# Side-chain changes in a nanobody against KhpA

The target was the RNA-binding protein KhpA from Verrucomicrobiota.

Target sequence: MTQRKVVRSDTLFCIRTMEAELAIQEFLGYVVVQLIKHPEEASVVHEKDGERHLYKIRLHPDDAGRVIGRNGKTIGAIRSLAIASAQRHGIRIDVEIEDAED

Starting nanobody: QWQLVESGGGLVQAGGSLRLSCTASGFSISDYDMGWYRQTAGNEREWVAFIYTGGKITYADSVKGRFTISRDNAKNTVYLQMNSLKPEDTAVYYCAAERRRRGILYEYWGQGTPVTVSS

Backbone model:
């Protein structure tokens, strides 16, 4: 069993060399940018708090609803996928949306 | 595992100096805008100094002339030389790496190193 996750012999994209924590951040950014109108006002922040990895999504106020979705269903789906990836790699994460107050 | 690890914080008397270091692993600092923020209890993190991938350097007005940011790509490390320290500089200092890709900003933060400047 390979340490770097099996990069299946049939795939060559960059996730085979990417740390799980970085890949989760990239995934969040990739999805978020597809949902928002003001990417220049947005960021995905990664912080480590002890053993926990916190990903904060910062958004222009007009975009928060697009990422949250009706009844929180969109952010819920995004979070669930990120957590599933984190569990596979044995890391603990949280994902939250931060208001635009940096 | 990627990470940013700050070191060099501590207790120093006003007028003194400290040198903070931030060493990265898992990525090359040459690909990122690198810098320092600081935070006091109950306040938002304040931008302090940044060195950009193109070599431009910026400082907050409150530290200009006293603090110097630099990078050593061979050691994958960013430094903050802090001179003429004042009690107002007391904070937790955070190293940050920033990169814009596909229209969105990606920020990576260390866990911080505390600096206390006694009067």
């Amino acid at each position: 069993m390979t340490q770097r996750k099996v990069v299946r012999s049939d795939t060559l994209f960059c996730i085979r060399t990417m740390e799980a924590e970085l890949a989760i951040q990239e995934f969040l950014g990739y999805v978020v940018v597809q949902l928002i109108k003001h990417p220049e006002e947005a960021s995905v922040v990664h912080e480590k708090d002890g053993e926990r990895h916190l990903y904060k999504i910062r958004l222009h106020p007009d975009d928060a609803g697009r990422v949250i979705g009706r009844n929180g269903k969109t952010i819920g789906a995004i979070r669930s996928l990120a957590i599933a990836s984190a569990q596979r790699h044995g890391i603990r994460i949280d994902v939250e949306i931060e208001d635009a107050e940096d | 595992q990627w990470q940013l690890v700050e070191s060099g914080g501590g207790l120093v008397q006003a007028g003194g100096s400290l040198r903070l270091s931030c060493t990265a692993s898992g990525f090359s600092i040459s690909d990122y805008d690198m810098g320092w923020y600081r935070q006091t209890a109950g306040n938002e993190r304040e931008w302090v100094a940044f060195i950009y991938t193109g070599g431009k350097i910026t400082y907050a007005d409150s530290v200009k002339g006293r603090f110097t940011i630099s990078r050593d790509n061979a050691k994958n490390t960013v430094y903050l030389q802090m001179n003429s320290l004042k009690p107002e500089d007391t904070a937790v200092y955070y190293c940050a790496a920033e990169r814009r890709r596909r229209g969105i900003l990606y920020e990576y933060w260390g866990q911080g190193t505390p600096v206390t400047v006694s009067s």

All structures and binding outcomes here were computed, not measured.

## Glutamine in place of Leu105

The binder's Leu105, in the CDR3 loop, lay against target Ser43 and made backbone hydrogen bonds with Ala42 and Val44. With glutamine there, predicted affinity matched the starting design, which remained the incumbent, or best so far. Only the Ala42 bond was lost, while binder Tyr106 reached target Val44, perhaps compensating.

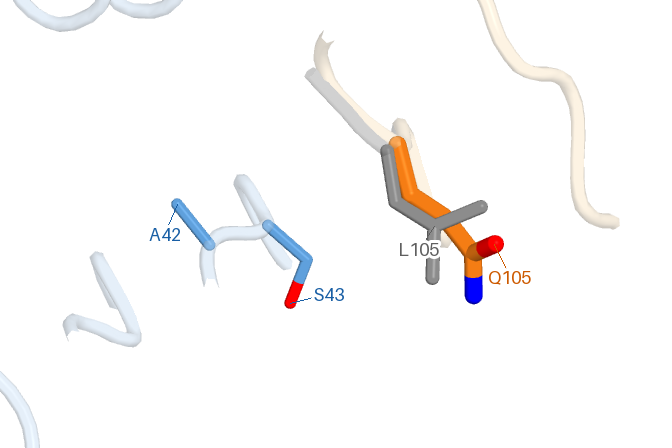
Glutamine (orange) in place of Leu105 (gray), with target Ala42 and Ser43 (blue). Dashes in these pictures mark polar contacts in a single prediction; the discussion ignores those that don't recur across predictions.

## Leucine in place of Glu107

In CDR3, Glu107 formed a salt bridge with target Arg58, touched Val45, and hydrogen-bonded to Ser43 and, through its backbone, to Gln25, Val44 and His46. The leucine variant was predicted to bind worse and was dropped. It yielded no reliable structure, but a greasy, branched side chain may suit these partly polar surroundings poorly.

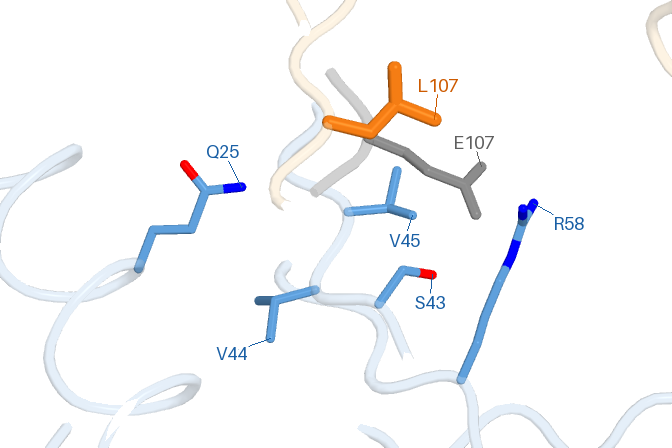
Leucine in place of Glu107, near target Ser43, Val45 and Arg58.

## Tryptophan in place of Arg100

Arg100 in CDR3 only grazed target Pro39 and Glu40. With tryptophan, modelled association was strongly disfavored relative to the incumbent. No dependable pose emerged, and those faint contacts did not explain so large a loss.

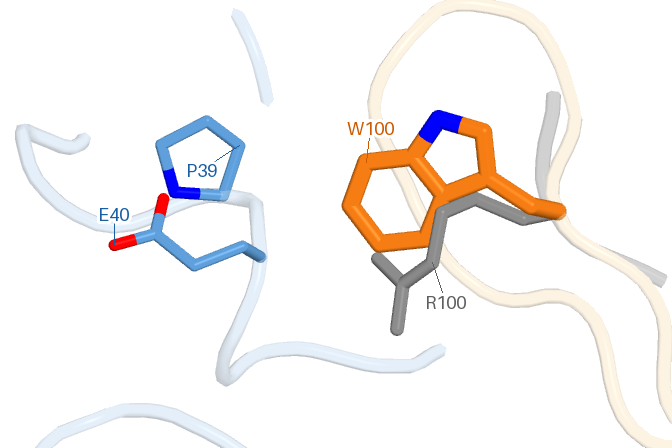
Tryptophan in place of Arg100, near target Pro39 and Glu40.

## Asparagine in place of Thr58, glutamine in place of Glu107

Thr58 in CDR2 had no lasting target contact, whereas Glu107 paired with target Arg58. Together, the changes shifted predicted binding unfavorably. Gln107 kept the hydrogen bonds but lost the salt bridge and the packing against target Ser43, though neither change could be blamed alone.

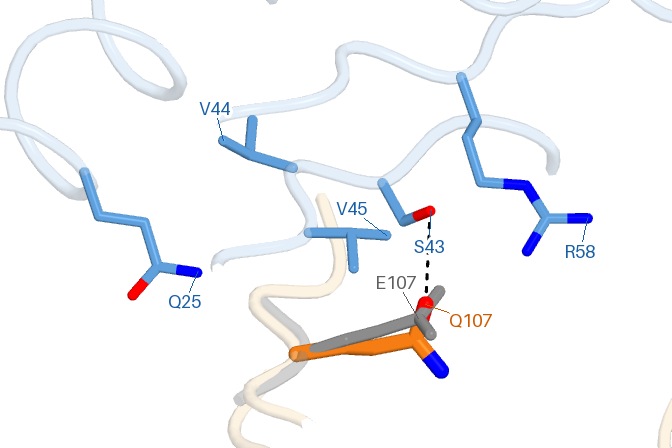
Glutamine in place of Glu107, near target Ser43 and Arg58.

## Leucine in place of Tyr106

Tyr106 in CDR3 rested on the target helix at Gln25, Glu26 and Gly29, hydrogen-bonding to the Glu26 backbone. The leucine variant's predicted grip was no tighter or looser than before, so tyrosine stayed. Leucine touched target Gln25, Glu26 and Val44, suggesting that hydrophobic bulk could serve without the hydrogen bond.

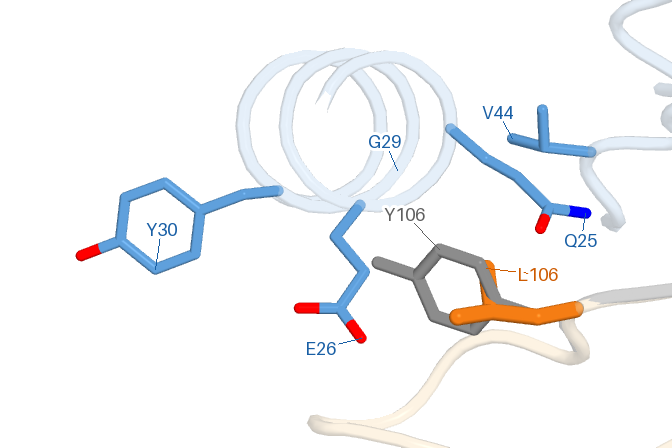
Leucine in place of Tyr106, near target Gln25, Glu26 and Val44.

## Isoleucine in place of Leu105

Leu105 paired its backbone with the target strand at Ala42 and Val44. The prediction flagged isoleucine as probably looser than the incumbent. Its placement was uncertain, but branching next to the backbone may have disturbed that pairing.

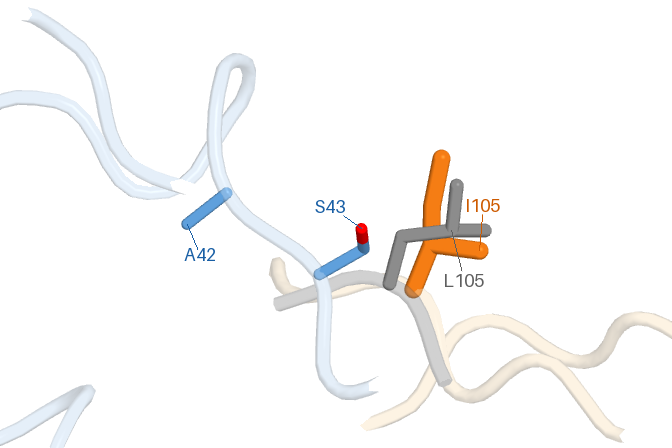
Isoleucine in place of Leu105, near target Ala42 and Ser43.

## Arginine in place of Tyr106

The Tyr106 ring covered target Gln25, Glu26 and Gly29. After the change to arginine, the binder showed a large loss in predicted affinity. No trustworthy pose resulted; a flexible, charged side chain probably replaced the ring's packing badly.

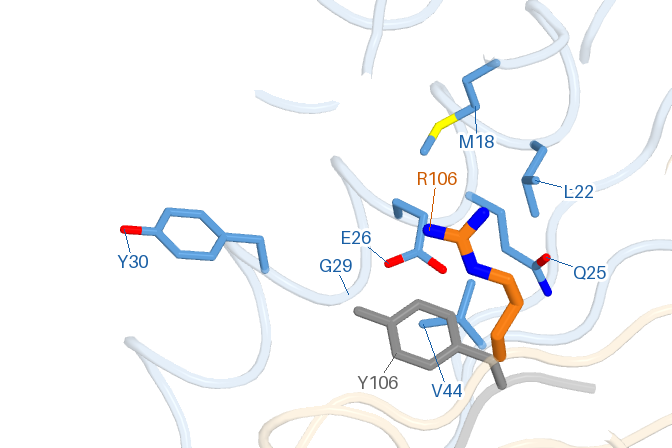
Arginine in place of Tyr106, laid onto the earlier design's pose, near target Gln25, Glu26 and Gly29.

## Tryptophan in place of Glu107

Glu107 lay across target Ser43 and Val45 and reached Arg58. The tryptophan variant, computed to bind far worse, was dropped. It could not be placed reliably, but its large ring may have crowded the paired strands.

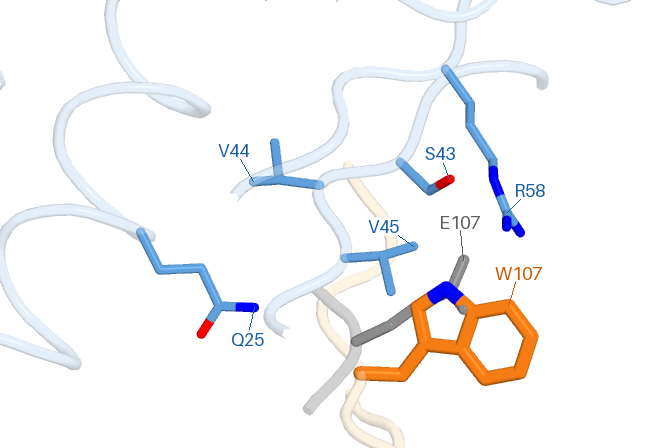
Tryptophan in place of Glu107, near target Ser43, Val45 and Arg58.

## Glutamine in place of Leu105, threonine in place of Tyr108

Leu105 touched target Ser43, while Tyr108, also in CDR3, leaned on and hydrogen-bonded to target Gln25. For the binder carrying both changes, predicted association was favored, making it the new incumbent. Thr108 settled against target His46, Gln105 behaved as before, and binder Glu107 let go of target Ser43. Since glutamine alone had been neutral, threonine was the likelier contributor.

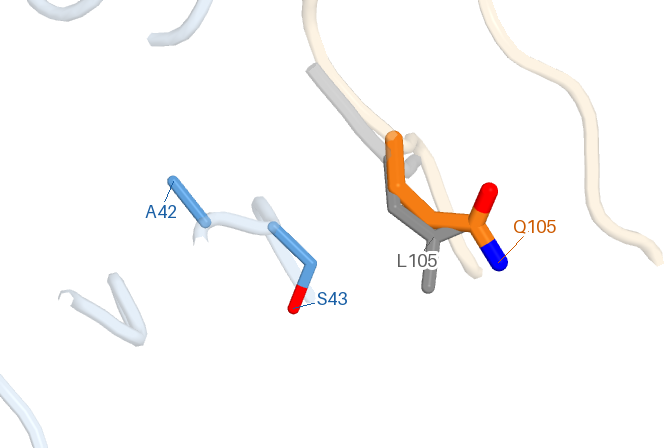
Glutamine in place of Leu105, near target Ala42 and Ser43.

## Serine in place of Glu107

The Glu107 side chain still engaged target Val45 and Arg58. Serine left predicted binding where it was and was not adopted. It lost both contacts but kept the backbone hydrogen bonds, while binder Ile104 reached target Ser43. The salt bridge thus seemed dispensable here, at least with a small replacement.

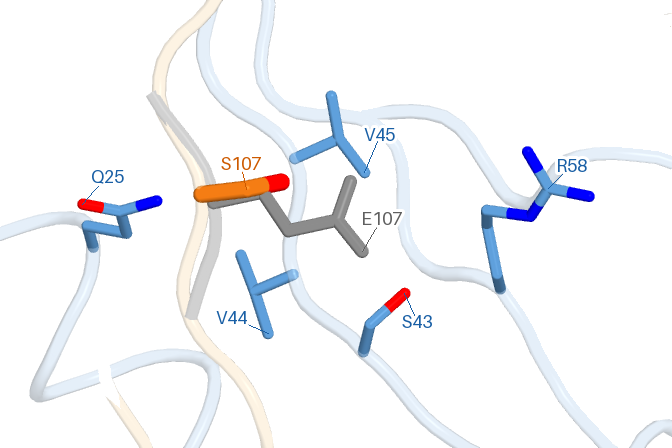
Serine in place of Glu107, near target Val44, Val45 and Arg58.

## Aspartate in place of Gly54

Gly54 in CDR2 had no stable partner on the target. The aspartate variant's modelled grip was tighter, and it became the incumbent. Asp54 made no steady contact either, although an unfavorable approach between binder Glu44 and target Glu101 disappeared. Local contacts did not explain the gain.

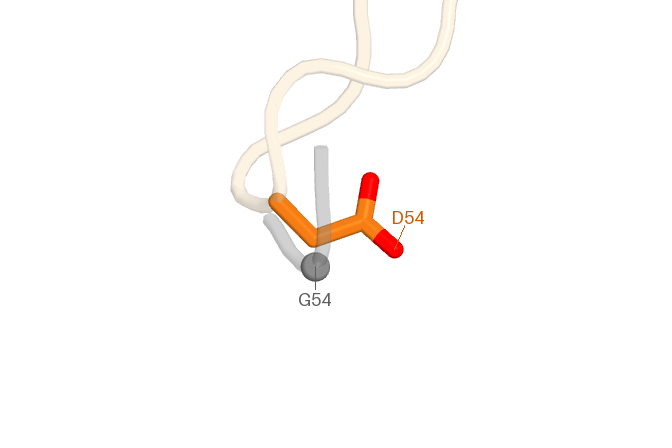
Aspartate in place of Gly54, with no target residue close enough to draw.

## Tyrosine in place of Gln105

Gln105 touched target Ser43 and bonded to the Val44 backbone. Tyrosine was flagged in the prediction as probably looser. It restored the backbone bond to target Ala42, but binder Tyr106 lost its bond to target Glu26, and binder Glu107 its salt bridge. Accommodating the ring may have unsettled its neighbors.

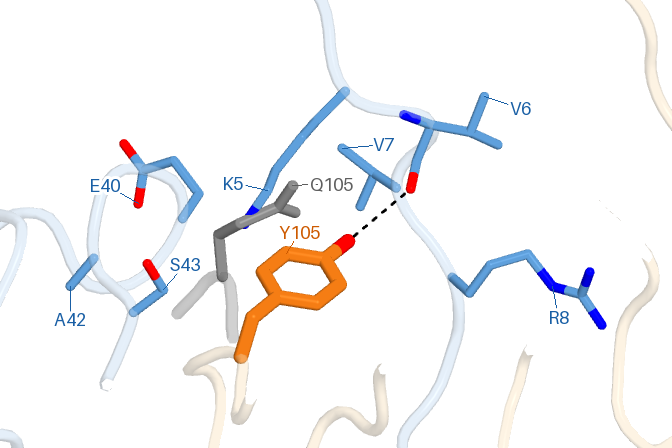
Tyrosine in place of Gln105, near target Val7, Ala42 and Ser43.

## Threonine in place of Tyr106

Tyr106 now spanned target Gln25, Glu26, Gly29 and Val44. After the change to threonine, predicted affinity fell below the incumbent's. Only the Gln25 contact survived, so threonine was probably too short for a space that leucine could fill.

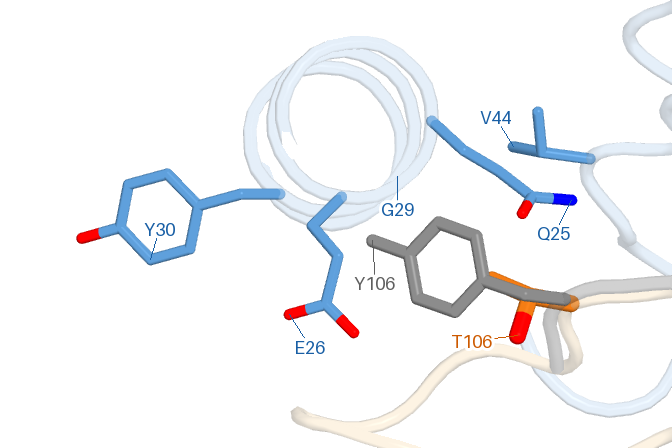
Threonine in place of Tyr106, near target Gln25, Glu26 and Val44.

## Glycine in place of Arg102, leucine in place of Gln105

Arg102 in CDR3 brushed target Tyr30 and Val33, and Gln105 lay on target Ser43. This variant brought no predicted gain or loss, and the incumbent stood. The Gly102 backbone bonded to target Asp10, leucine kept glutamine's contacts, and binder Glu107 regained target Ser43. The arginine appeared nonessential in this combination.

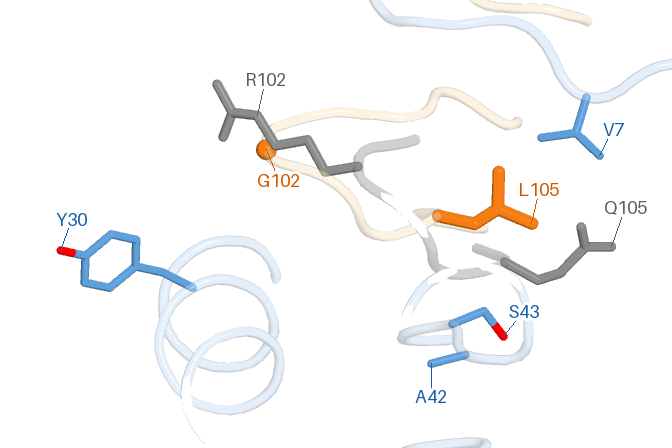
Glycine in place of Arg102 and leucine in place of Gln105, near target Tyr30 and Ser43.

## Tyrosine in place of Thr108

Thr108 now both touched and hydrogen-bonded to target His46. With tyrosine restored, computed association was strongly disfavored. The ring met His46 without the hydrogen bond; binder Trp2 lost target Glu21 and His46, and binder Gln3 lost target Lys48. The smaller threonine probably let the binder's N-terminus approach the target.

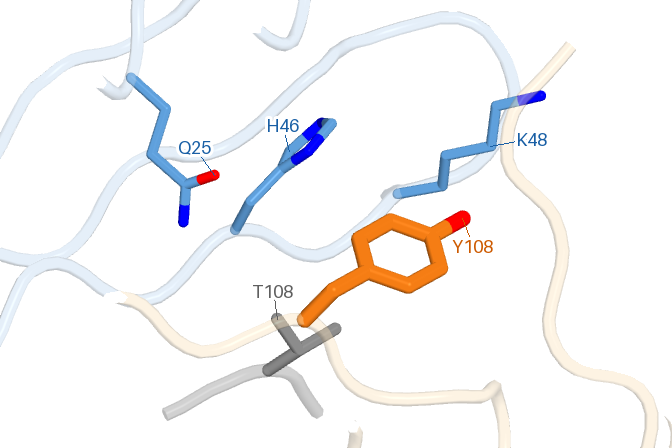
Tyrosine in place of Thr108, near target Gln25, His46 and Lys48.

## Lysine in place of Arg100, tyrosine in place of Thr108

Arg100 skimmed target Pro39 and Glu40, while Thr108 held target His46. The paired changes shifted predicted binding sharply for the worse. Lys100 touched target Asp10 and bonded to the Thr11 backbone, but the same N-terminal contacts vanished. Tyrosine alone had been very costly, so lysine's effect remained unclear.

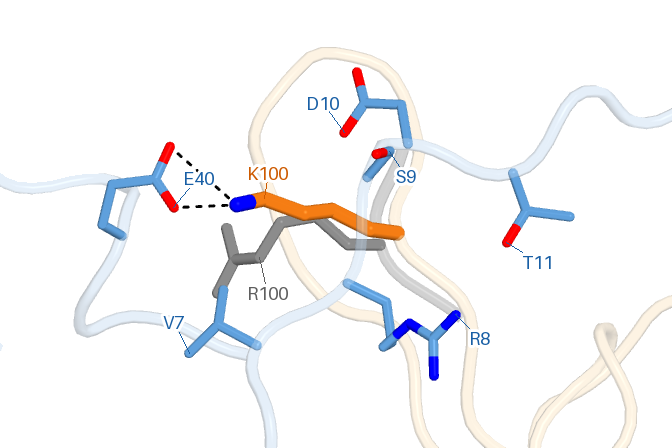
Lysine in place of Arg100, with the old binder laid onto the new pose, near target Asp10 and Thr11.

## Lysine in place of Arg101

Arg101 in CDR3 formed a salt bridge with target Glu26. The lysine variant's expected grip was about the same, and arginine stayed. Lysine kept the bridge and rested against Glu26, suggesting that either positive side chain sufficed.

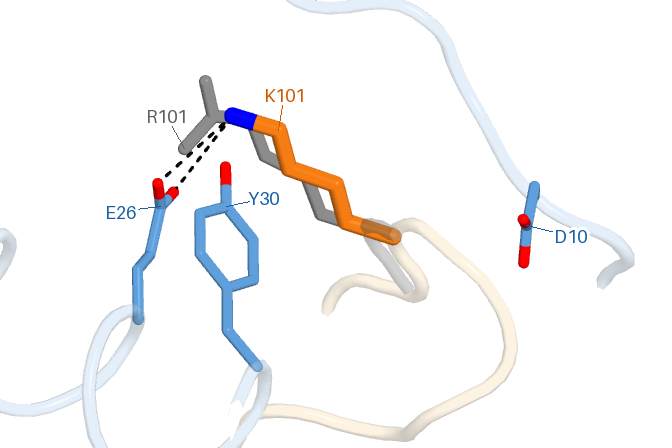
Lysine in place of Arg101, with the old binder laid onto the new pose, near target Glu26.

## Tryptophan in place of Arg99

Arg99 in CDR3 also bridged to target Glu26. The prediction flagged tryptophan as probably tighter, and this variant became the incumbent. Trp99 lay against target Leu22 and Gln25 and hydrogen-bonded to Glu26, while binder Arg45 gained a salt bridge to target Glu47. The indole probably added helix packing while binder Arg101 still balanced the charge.

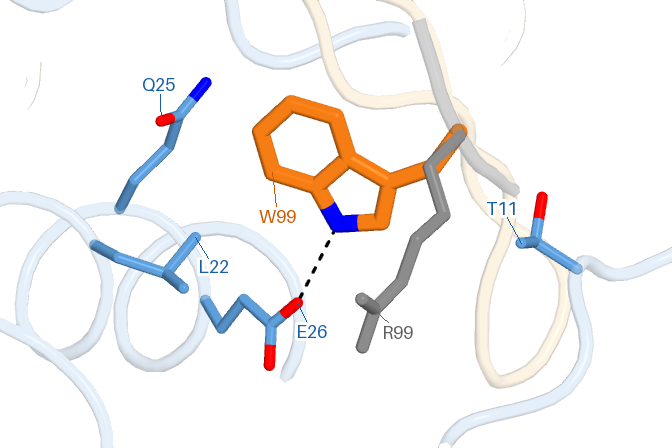
Tryptophan in place of Arg99, with the old binder laid onto the new pose, near target Leu22, Gln25 and Glu26.

## Tyrosine in place of Glu107

Glu107 still touched target Val45 and paired with Arg58. After the change to tyrosine, the binder lost predicted affinity. The ring covered target Ser43 and Val45, and the backbone bonds held, but the salt bridge went. Given serine's tolerance, added bulk was a likelier cause than lost charge alone.

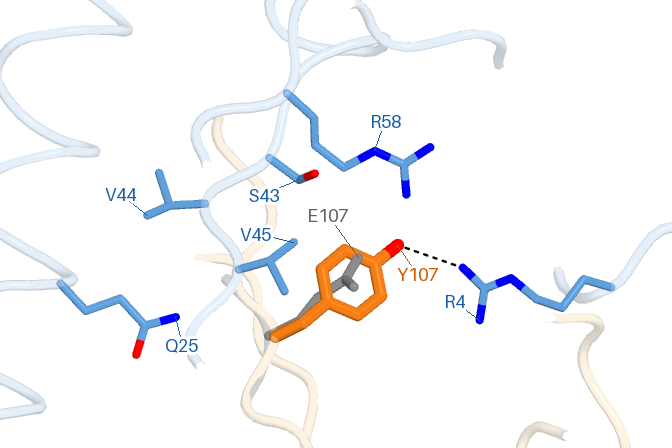
Tyrosine in place of Glu107, near target Ser43, Val45 and Arg58.

## The final design and what KhpA wants

The best design carried Asp54, Trp99, Gln105 and Thr108, and was predicted to bind far better than the start.

Final sequence: QWQLVESGGGLVQAGGSLRLSCTASGFSISDYDMGWYRQTAGNEREWVAFIYTDGKITYADSVKGRFTISRDNAKNTVYLQMNSLKPEDTAVYYCAAEWRRRGIQYETWGQGTPVTVSS

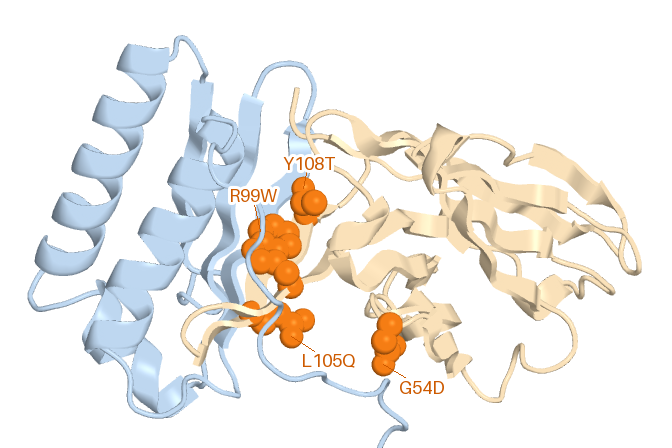
The final complex, with the target pale blue, the binder pale orange and the changed side chains as orange spheres.

The predictions favored a CDR3 that gripped a target strand and helix together. Binder residues 105, 107 and 109 paired their backbones with target Val44 and His46. Along this stretch, the preferred side chains were glutamine or leucine at 105, glutamate or serine at 107, and a small, hydrogen-bonding threonine at 108. Against the helix, the predictions favored tryptophan at 99, a positive charge at 101, and tyrosine or leucine at 106.

In the final, confidently modelled complex, binder Asp54 and Arg100 also formed salt bridges with target Arg8 and Asp10, respectively, a possible reason to keep both charges.

The predictions argued against tryptophan at binder position 100, isoleucine or tyrosine at 105, arginine or threonine at 106, bulky uncharged residues at 107, and tyrosine at 108.